Side-chain edits in an antibody Fv modelled against the copper chaperone CopZ

The starting design was an antibody Fv that sat against an acidic helix of CopZ, a copper chaperone from the Terrabacteria group, and against the loop following that helix. All structures and effects on binding described here came from computation, not measurement. Residues are numbered sequentially along each chain, not by an antibody scheme.

Target sequence: MENAVIHVNGMSCQHCVNAVTNAVGALSGVSDVKVDLKAKTATVDFDKDKVTLDKIKAAIEDQGYDVV

Starting design: VH: QVQLVQSGAEVKKPGASVKVSCKASGYTFKRYRIHWVRQAPGQGLEWMGTISFYLDTANYAQKFQGRVSMTRDTSTSTVYMELSSLRYEDTAVYYCARELRIRNRKRGRRVLFIIDYWGQGTLVTVSS VL: QSVLTQPASVSGSPGQSITISCTGTSSDVEDDGGFSWYQQHPGKAPKLMIYEDSKRASGVSSRFSGSKSGNTASLTISGLQAEDEADYYCFSLIFRLIGVFGGGTKLTVL

This is the structural model for those sequences.
């Protein structure tokens, strides 16, 4: 199990938190997603054998947020 | 040159399913979402849903939830829209369209999604 | 729920200006990315004209302009020409995921 802290621009409200949480959480291999609006981060626990960090970042970008 | 080429017209009976293809040429689909939009004769545009080509994930309009499936094939750069349990009111031209992402770093730095290039459309006729 | 309301038709004479309205009932997003406008001629796929409320798509004449006030987007076409006769749709992408088209407005150039 891996843990990553992903920096995300463009998140400003609870709808943003929900969008990122749902999109990343739907990926097979992701076990936890925590979004912090003040820190502008998504912290993700995942199985590197099932999902890549690049796909996690892509899921966030598909919600319209900029991954740093 | 970017092109979205859709499969040909189809005639189906009520209760059947239809699967429309949309093939990209001139670029790869890798990070783009593809939208599906239909237009019944004499009617307006109706958004059906979107598929992320890279992630193979789809989001559907509530009206079509349970009847529509959007999938992709990376080897052919093709996306598919399948509509099941067809009714007469599903008679329409079905379009695929490419989403373009525009980054705006000046405004705390949202990505804008616009629908830019459209396929030629596929007429699906549902008749007995 | 989310509905974009447009007049069914508008008309104008060559050389005049017309405005097509698009009114949303509400917005649940803090920043919905704005309204887009599409032009559709008979038998053709739609063409993007305006995005983010007021930005013209590449190759679109400066005769087309867009604006927004509150929940109402407006498309203004100045110097009407015969080729402007088409259907016009507003569009919004709610939560960056859910697309909504207006009902469409048929523009007739008399």
């Amino acid at each position: 199990m891996e843990n990553a802290v992903i920096h995300v621009n463009g998140m400003s409200c609870q709808h943003c938190v929900n969008a990122v949480t749902n999109a990343v959480g739907a990926l097979s291999g992701v076990s936890d997603v925590k979004v912090d609006l003040k820190a502008k981060t998504a912290t993700v626990d995942f199985d590197k054998d099932k999902v890549t960090l690049d796909k996690i970042k892509a899921a966030i970008e598909d919600q319209g947020y900029d991954v740093v | 040159q970017v092109q979205l080429v859709q499969s040909g017209a189809e005639v189906k009976k009520p209760g059947a399913s239809v699967k429309v293809s949309c093939k990209a040429s001139g670029y790869t689909f890798k990070r783009y979402r593809i939208h599906w939009v239909r237009q019944a004769p004499g009617q307006g545009l109706e958004w059906m849903g979107t598929i992320s080509f890279y992630l193979d994930t789809a989001n559907y309009a509530q009206k079509f939830q349970g009847r529509v499936s959007m999938t992709r094939d990376t080897s052919t750069s093709t996306v598919y829209m399948e509509l099941s349990s067809l009714r007469y009111e599903d008679t329409a031209v079905y379009y695929c369209a490419r989403e373009l992402r525009i980054r705006n770093r000046k405004r705390g730095r949202r990505v804008l999604f616009i629908i830019d290039y459209w396929g030629q459309g596929t007429l699906v006729t549902v008749s007995s | 729920q989310s509905v974009l309301t447009q007049p069914a038709s508008v008309s104008g004479s060559p050389g005049q200006s017309i405005t097509i309205s698009c009114t949303g009932t509400s917005s649940d997003v803090e920043d919905d990315g704005g309204f887009s406008w599409y032009q559709q001629h008979p038998g053709k796929a739609p063409k993007l004209m305006i995005y983010e409320d007021s930005k013209r798509a590449s190759g679109v004449s400066s005769r087309f302009s867009g604006s927004k006030s509150g929940n109402t987007a407006s498309l203004t076409i100045s110097g009407l020409q015969a080729e402007d006769e088409a259907d016009y749709y507003c569009f919004s992408l709610i939560f960056r995921l859910i697309g909504v088209f207006g009902g469409g407005t048929k523009l007739t150039v008399l």

Heavy-chain CDR-H1 and CDR-H2 lay along the target helix between Asp54 and Asp62. CDR-H3 reached target Asp62, Gly64, Asp66 and Gly10, while light-chain CDR-L3 met target His15 and Gln63 to Tyr65. Each round edited the best design so far, termed the template, and was compared with it.

Round 1 made the heavy-chain edit p.Val111Leu in CDR-H3, where valine packed on target Gly64 and shared a backbone hydrogen bond with it. Computed binding went up, and the variant became the template. Leucine kept both interactions and also packed on target Glu61, Tyr65 and Asp66. Its longer reach probably covered more of this loop, although light-chain Arg96 lost contact with target Gln63 and Tyr65.

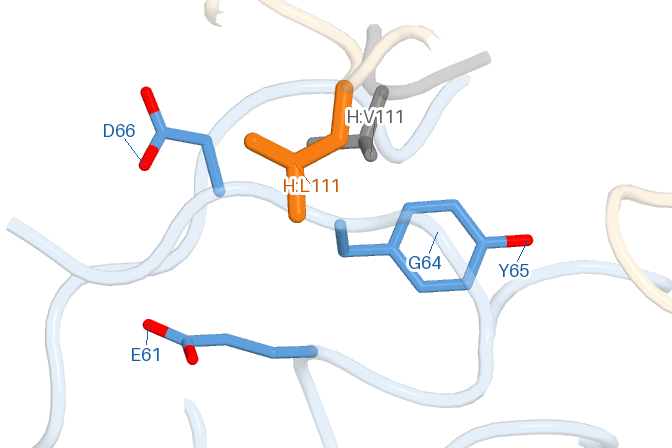
Heavy-chain p.Val111Leu beside target Glu61, Gly64, Tyr65 and Asp66, with the old side chain gray, the new one orange and target residues blue. Only one of the repeated predictions is pictured each time, with dashes for its possible hydrogen bonds; the text follows the consensus of the predictions, so the two can differ.

In round 2, heavy-chain p.Phe29Ser replaced a CDR-H1 residue with no stable target contact. The result was a predicted gain, and the edit was carried forward. Serine made no stable contact either, so the contacts did not explain the change.

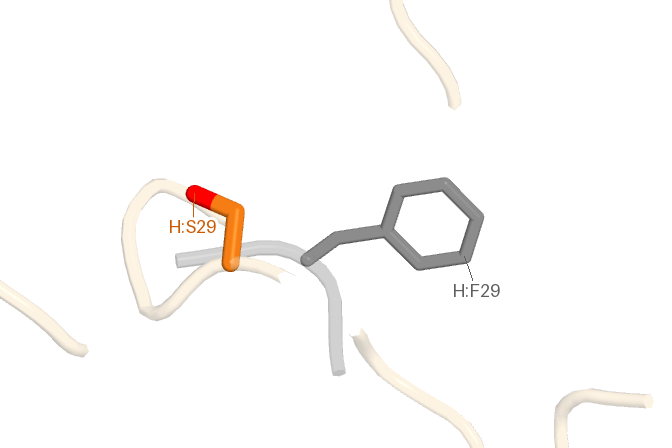
Heavy-chain p.Phe29Ser, with the old binder laid onto the new pose and no target residue near enough to draw.

Round 3 tested heavy-chain p.Arg109Gly at a CDR-H3 residue that only grazed target Gly10 and Asp66. Predicted affinity was essentially unchanged, and the template stood. Glycine formed a backbone hydrogen bond with target Asp66, and the arginine side chain appeared dispensable.

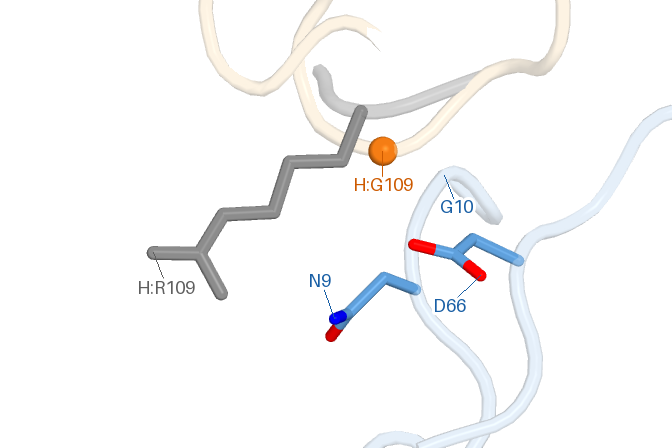
Heavy-chain p.Arg109Gly with target Asn9, Gly10 and Asp66.

Round 4 combined light-chain p.Asp28Val in CDR-L1 with p.Ile94Thr and p.Leu97Tyr in CDR-L3. None of the old residues touched the target consistently. The set was expected to enhance affinity and entered the template. Only Tyr97 reached the target, packing on Gln63. Heavy-chain Arg33 also gained a salt bridge to target Asp62 as heavy-chain Arg101 lost one. The larger aromatic side chain plausibly helped, but its contribution was not isolated.

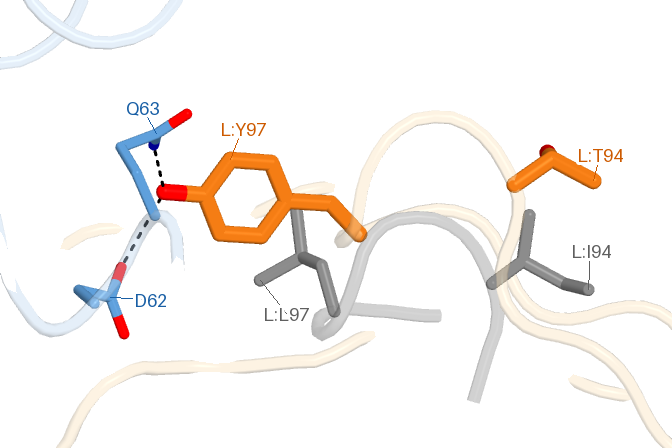
Light-chain p.Leu97Tyr and p.Ile94Thr with target Asp62 and Gln63.

Heavy-chain p.Arg31Gly, p.Gly108Ser and p.Leu111Tyr followed in round 5. Arg31 had formed salt bridges with target Asp54 and Glu61, Gly108 had brushed target Gly10, and Leu111 had covered target Glu61 and Gly64 to Asp66. Computed binding held level, and the edits were not kept. Gly31 and Ser108 made no stable contacts, while Tyr111 lost target Glu61 but hydrogen-bonded to Asp66. Heavy-chain Lys30 picked up target Asp54, perhaps compensating for the missing arginine.

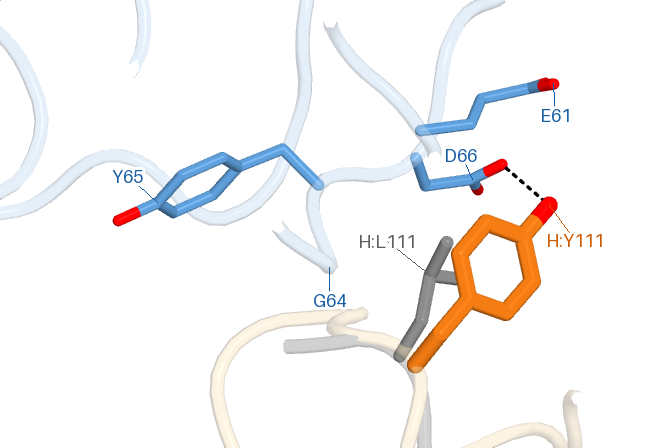
Heavy-chain p.Leu111Tyr with target Glu61, Gly64, Tyr65 and Asp66.

Round 6 joined heavy-chain p.Phe113Asn to light-chain p.Arg96Thr and p.Tyr97Leu. Phe113 had packed on target Gly64, and both light-chain residues on target Gln63. Arg96 had also held target Asp62 through a salt bridge and a hydrogen bond to its backbone. Predicted affinity was lower, so the template remained. The pose shifted, Asn113 and Thr96 had no stable contacts, and Leu97 barely reached the target. Losing charge pairing and aromatic packing together probably loosened this side of the interface.

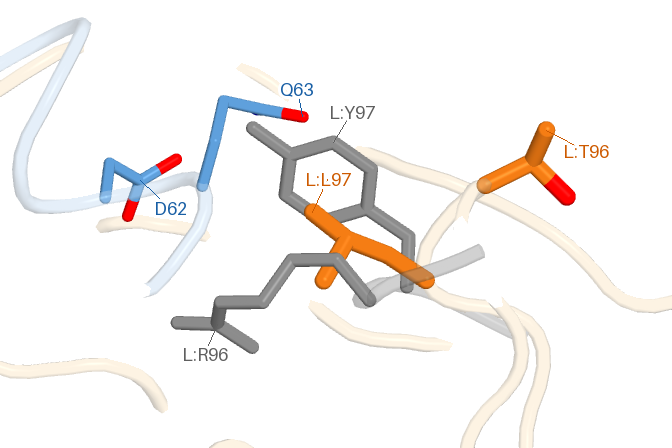
Light-chain p.Arg96Thr and p.Tyr97Leu with target Asp62 and Gln63, the old binder laid onto the new pose.

Round 7 introduced heavy-chain p.Glu99Ala at a CDR-H3 position without stable target contact. This gave a predicted loss and was set aside. Alanine made no contact either, but light-chain Arg96 let go of target Asp62 and Gln63. The glutamate may therefore have helped to position that arginine from within the antibody.

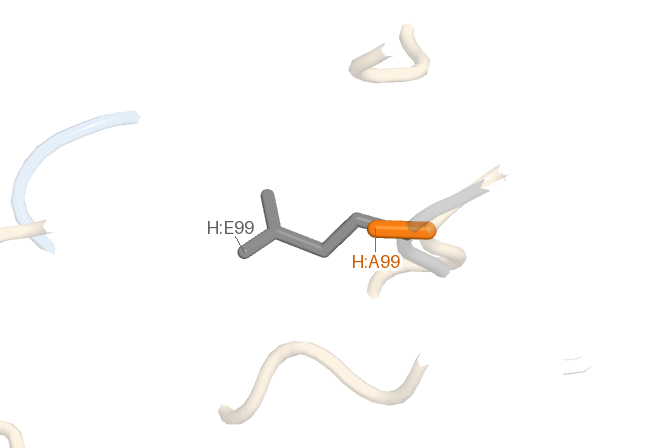
Heavy-chain p.Glu99Ala, with no target residue close enough to be drawn.

Round 8 comprised heavy-chain p.Leu55Phe, p.Arg109Leu and p.Arg110Tyr. Leu55, in CDR-H2, had packed on target Lys55, Ala58, Ala59 and Asp62, and Arg109 had skimmed target Gly10. Arg110 had lain on target Gly64 and Tyr65 and hydrogen-bonded to the Gln63 backbone. Computed binding went down, and the variant was dropped. Phe55 additionally reached target Leu27, Leu109 packed on target Gly10 and Tyr65, and Tyr110 added target Glu61. However, the pose shifted, heavy-chain Tyr54 lost target Asp54 and Ala58, and heavy-chain Arg101 lost its salt bridge to target Glu61. The new packing seemingly did not offset these losses.

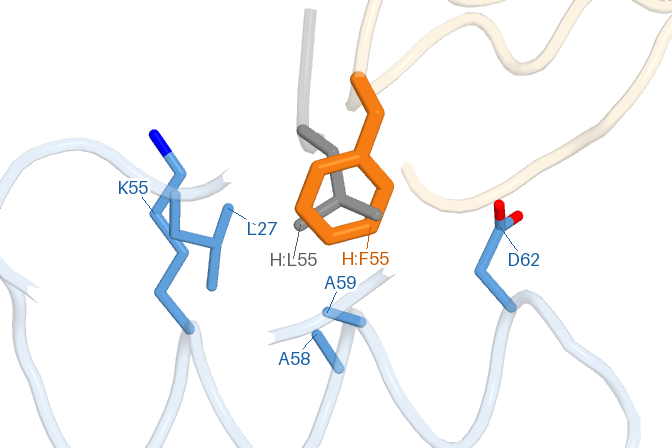
Heavy-chain p.Leu55Phe with target Leu27, Lys55, Ala58, Ala59 and Asp62.

In round 9, heavy-chain p.Arg33Lys and p.Leu111Phe accompanied light-chain p.Tyr97Asn. The old residues had respectively paired with target Asp62, covered the target's Gly64 loop and packed on target Gln63. The combination was expected to reduce affinity and was not retained. Lys33 scarcely touched target Asp62, Phe111 kept only Gly64, and Asn97 hydrogen-bonded to the Asp62 backbone. The missing Arg33 salt bridge and the narrower packing were both plausible causes.

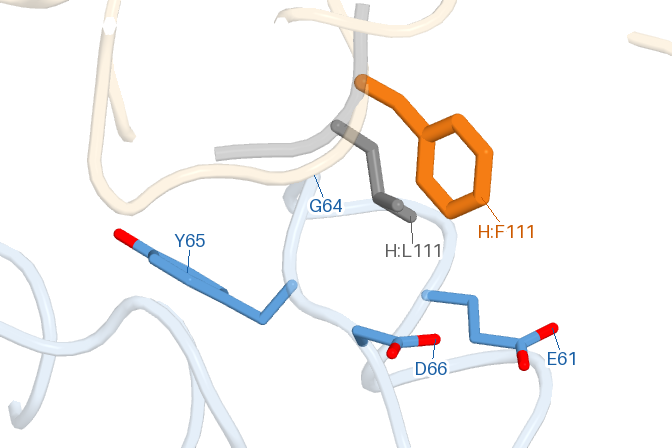
Heavy-chain p.Leu111Phe with target Glu61, Gly64, Tyr65 and Asp66.

Round 10 applied light-chain p.Tyr97Arg to the tyrosine resting on target Gln63. Predicted affinity stayed about the same, as did the choice of template. Arg97 formed a salt bridge with target Asp62 and a hydrogen bond to its backbone, while light-chain Arg96 lost those same interactions. One arginine apparently just displaced the other.

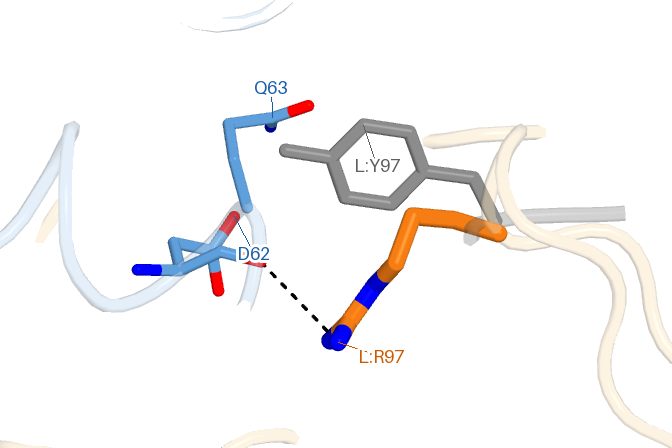
Light-chain p.Tyr97Arg with target Asp62 and Gln63.

Round 11 brought together heavy-chain p.Ser52Asn, p.Arg101Ser and p.Leu111Phe. Ser52 had lightly touched target Asp62, Arg101 had formed a salt bridge with target Glu61, and Leu111 had lain across the adjoining target loop. A predicted loss left the template in place. Asn52 hydrogen-bonded to target Asp62, but the pose moved and neither Ser101 nor Phe111 held a stable contact. The new bond probably could not replace two CDR-H3 anchors.

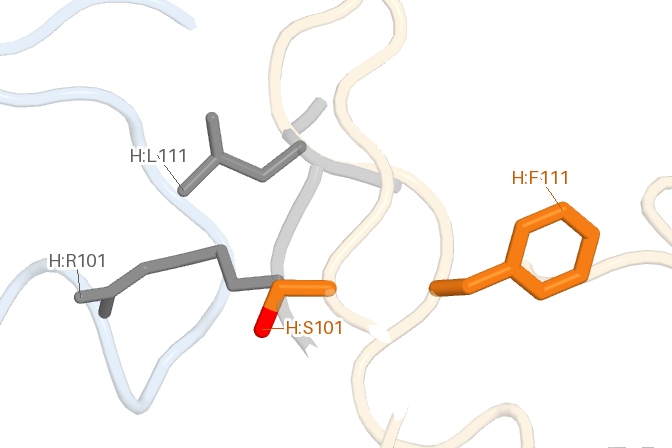
Heavy-chain p.Leu111Phe and p.Arg101Ser, with the old binder laid onto the new pose and no target residue within drawing range.

Round 12 made heavy-chain p.Leu55Asp, altering the leucine that packed on target Lys55, Ala58, Ala59 and Asp62. Computed binding fell sharply, and the edit was discarded. The complex could not be modelled with confidence, so new contacts could not be assigned. A carboxylate would likely be poorly accommodated against two alanines and repelled by target Asp62.

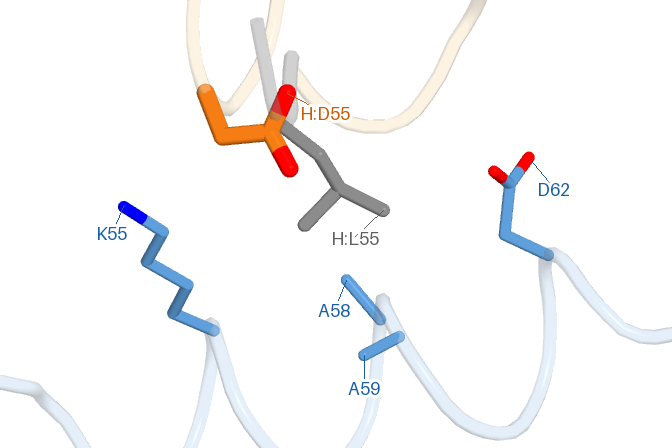
Heavy-chain p.Leu55Asp with target Lys55, Ala58, Ala59 and Asp62.

Heavy-chain p.Arg101Tyr, p.Gly108Pro and p.Leu111Ala made up round 13. The original residues had supplied the salt bridge to target Glu61, a glancing contact with Gly10 and the packing around Gly64, respectively. Predicted affinity was much lower, and the template was unchanged. In a shifted pose, Pro108 packed on target Tyr65, but Tyr101 and Ala111 had no stable contacts, and light-chain Arg96 released target Asp62. As in round 11, changing positions 101 and 111 together may have unseated CDR-H3.

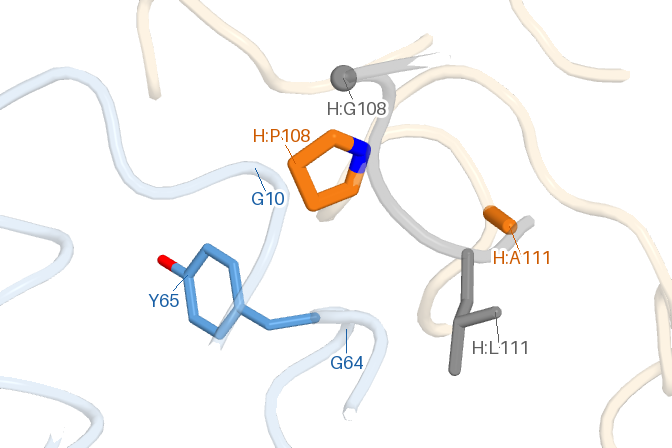
Heavy-chain p.Leu111Ala and p.Gly108Pro with target Gly10, Gly64 and Tyr65, the old binder laid onto the new pose.

Round 14 examined light-chain p.Arg96Leu, replacing the arginine that engaged target Asp62 and Gln63. The edit was expected to reduce affinity and was not adopted. Leucine only grazed target His15, and heavy-chain Arg101 lost its salt bridge to target Glu61. Consistent with round 6, this position appeared to need a long, positively charged hydrogen-bond donor.

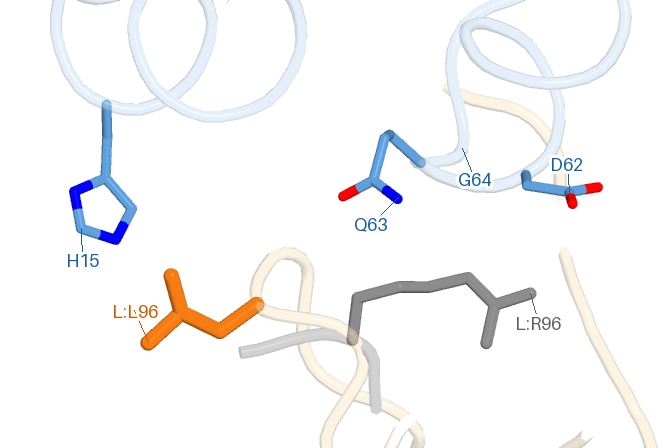
Light-chain p.Arg96Leu with target His15, Asp62, Gln63 and Gly64.

Round 15 grouped heavy-chain p.Gly108Pro, p.Arg109Gly and p.Leu112Ala. Gly108 and Arg109 had barely met target Gly10, and Leu112 had no stable contact. Computed binding went up, making this the new template. Gly109 again formed a backbone hydrogen bond with target Asp66, Pro108 and Ala112 added no firm contact, and light-chain Tyr97 gained a hydrogen bond to the target's Asp62 backbone. Since p.Arg109Gly alone had been neutral in an earlier template, the combination may have favored a better loop shape.

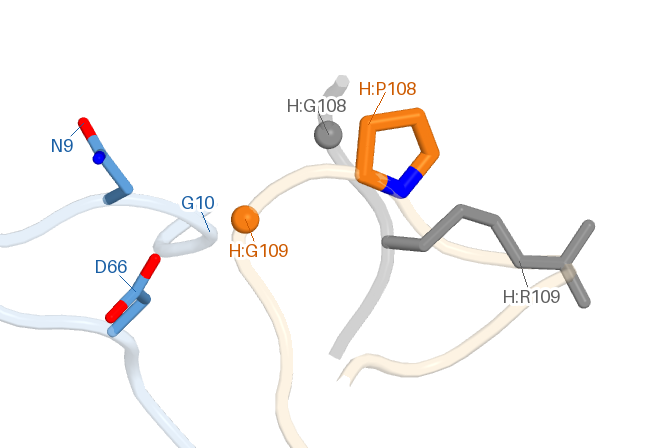
Heavy-chain p.Arg109Gly and p.Gly108Pro with target Asn9, Gly10 and Asp66.

In round 16, heavy-chain p.Arg110Trp replaced a residue that packed on target Gly10 and Tyr65 and hydrogen-bonded to the Gly64 backbone. Predicted affinity was lower, and arginine was retained. Tryptophan kept the packing but bonded to the target's Gly10 backbone instead, while heavy-chain Arg33 and Leu55 and light-chain Arg96 all lost interactions with target Asp62. As with tyrosine in round 8, a rigid ring here may have disturbed contacts along the helix.

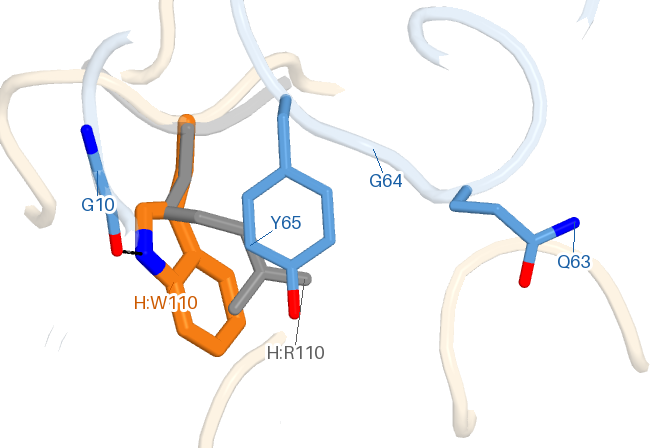
Heavy-chain p.Arg110Trp with target Gly10, Gln63, Gly64 and Tyr65.

Round 17 combined heavy-chain p.Leu100Val and p.Arg103Lys with light-chain p.Phe35Val. Only Arg103 had engaged the target, through a salt bridge to Asp66. The outcome was a predicted gain, and all three edits were kept. Lysine preserved the salt bridge and neither valine made a stable contact, leaving the gain unexplained by the interface contacts.

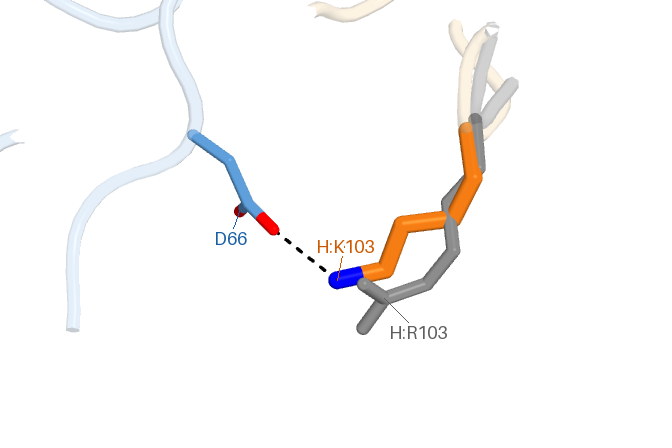
Heavy-chain p.Arg103Lys with target Asp66.

The round 17 variant was the best overall, with a confidently modelled interface and much higher predicted affinity than the starting design. It carried heavy-chain p.Phe29Ser, p.Leu100Val, p.Arg103Lys, p.Gly108Pro, p.Arg109Gly, p.Val111Leu and p.Leu112Ala, and light-chain p.Asp28Val, p.Phe35Val, p.Ile94Thr and p.Leu97Tyr.

Final design: VH: QVQLVQSGAEVKKPGASVKVSCKASGYTSKRYRIHWVRQAPGQGLEWMGTISFYLDTANYAQKFQGRVSMTRDTSTSTVYMELSSLRYEDTAVYYCAREVRIKNRKRPGRLAFIIDYWGQGTLVTVSS VL: QSVLTQPASVSGSPGQSITISCTGTSSVVEDDGGVSWYQQHPGKAPKLMIYEDSKRASGVSSRFSGSKSGNTASLTISGLQAEDEADYYCFSLTFRYIGVFGGGTKLTVL

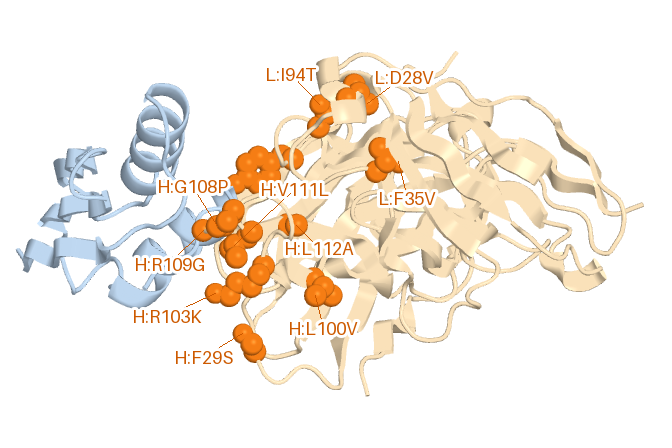
The final complex, with the target pale blue, the binder pale orange and side chains that differ from the start as orange spheres.

Overall, the predictions favored positive side chains facing the target's acidic residues: heavy-chain Arg33 and light-chain Arg96 at Asp62, heavy-chain Arg31 at Asp54 and Glu61, heavy-chain Arg101 at Glu61, and heavy-chain Lys103 or Arg103 at Asp66. Between these charges they favored shape-matched packing, with heavy-chain Tyr54 and Leu55 around target Ala58, heavy-chain Arg110, Leu111 and Phe113 over the Gly64 loop, and light-chain Tyr97 on Gln63. The backbone of target Gly64 and Asp66 offered further hydrogen bonds to CDR-H3. The clearest changes to avoid were an acid at heavy-chain position 55, a nonpolar residue at light-chain 96, tryptophan at heavy-chain 110 and removal of heavy-chain Glu99, despite its proximity to target Asp62. Phenylalanine or alanine at heavy-chain 111 appeared only in combinations with lower predicted affinity, and a second arginine at light-chain 97 brought no computed benefit.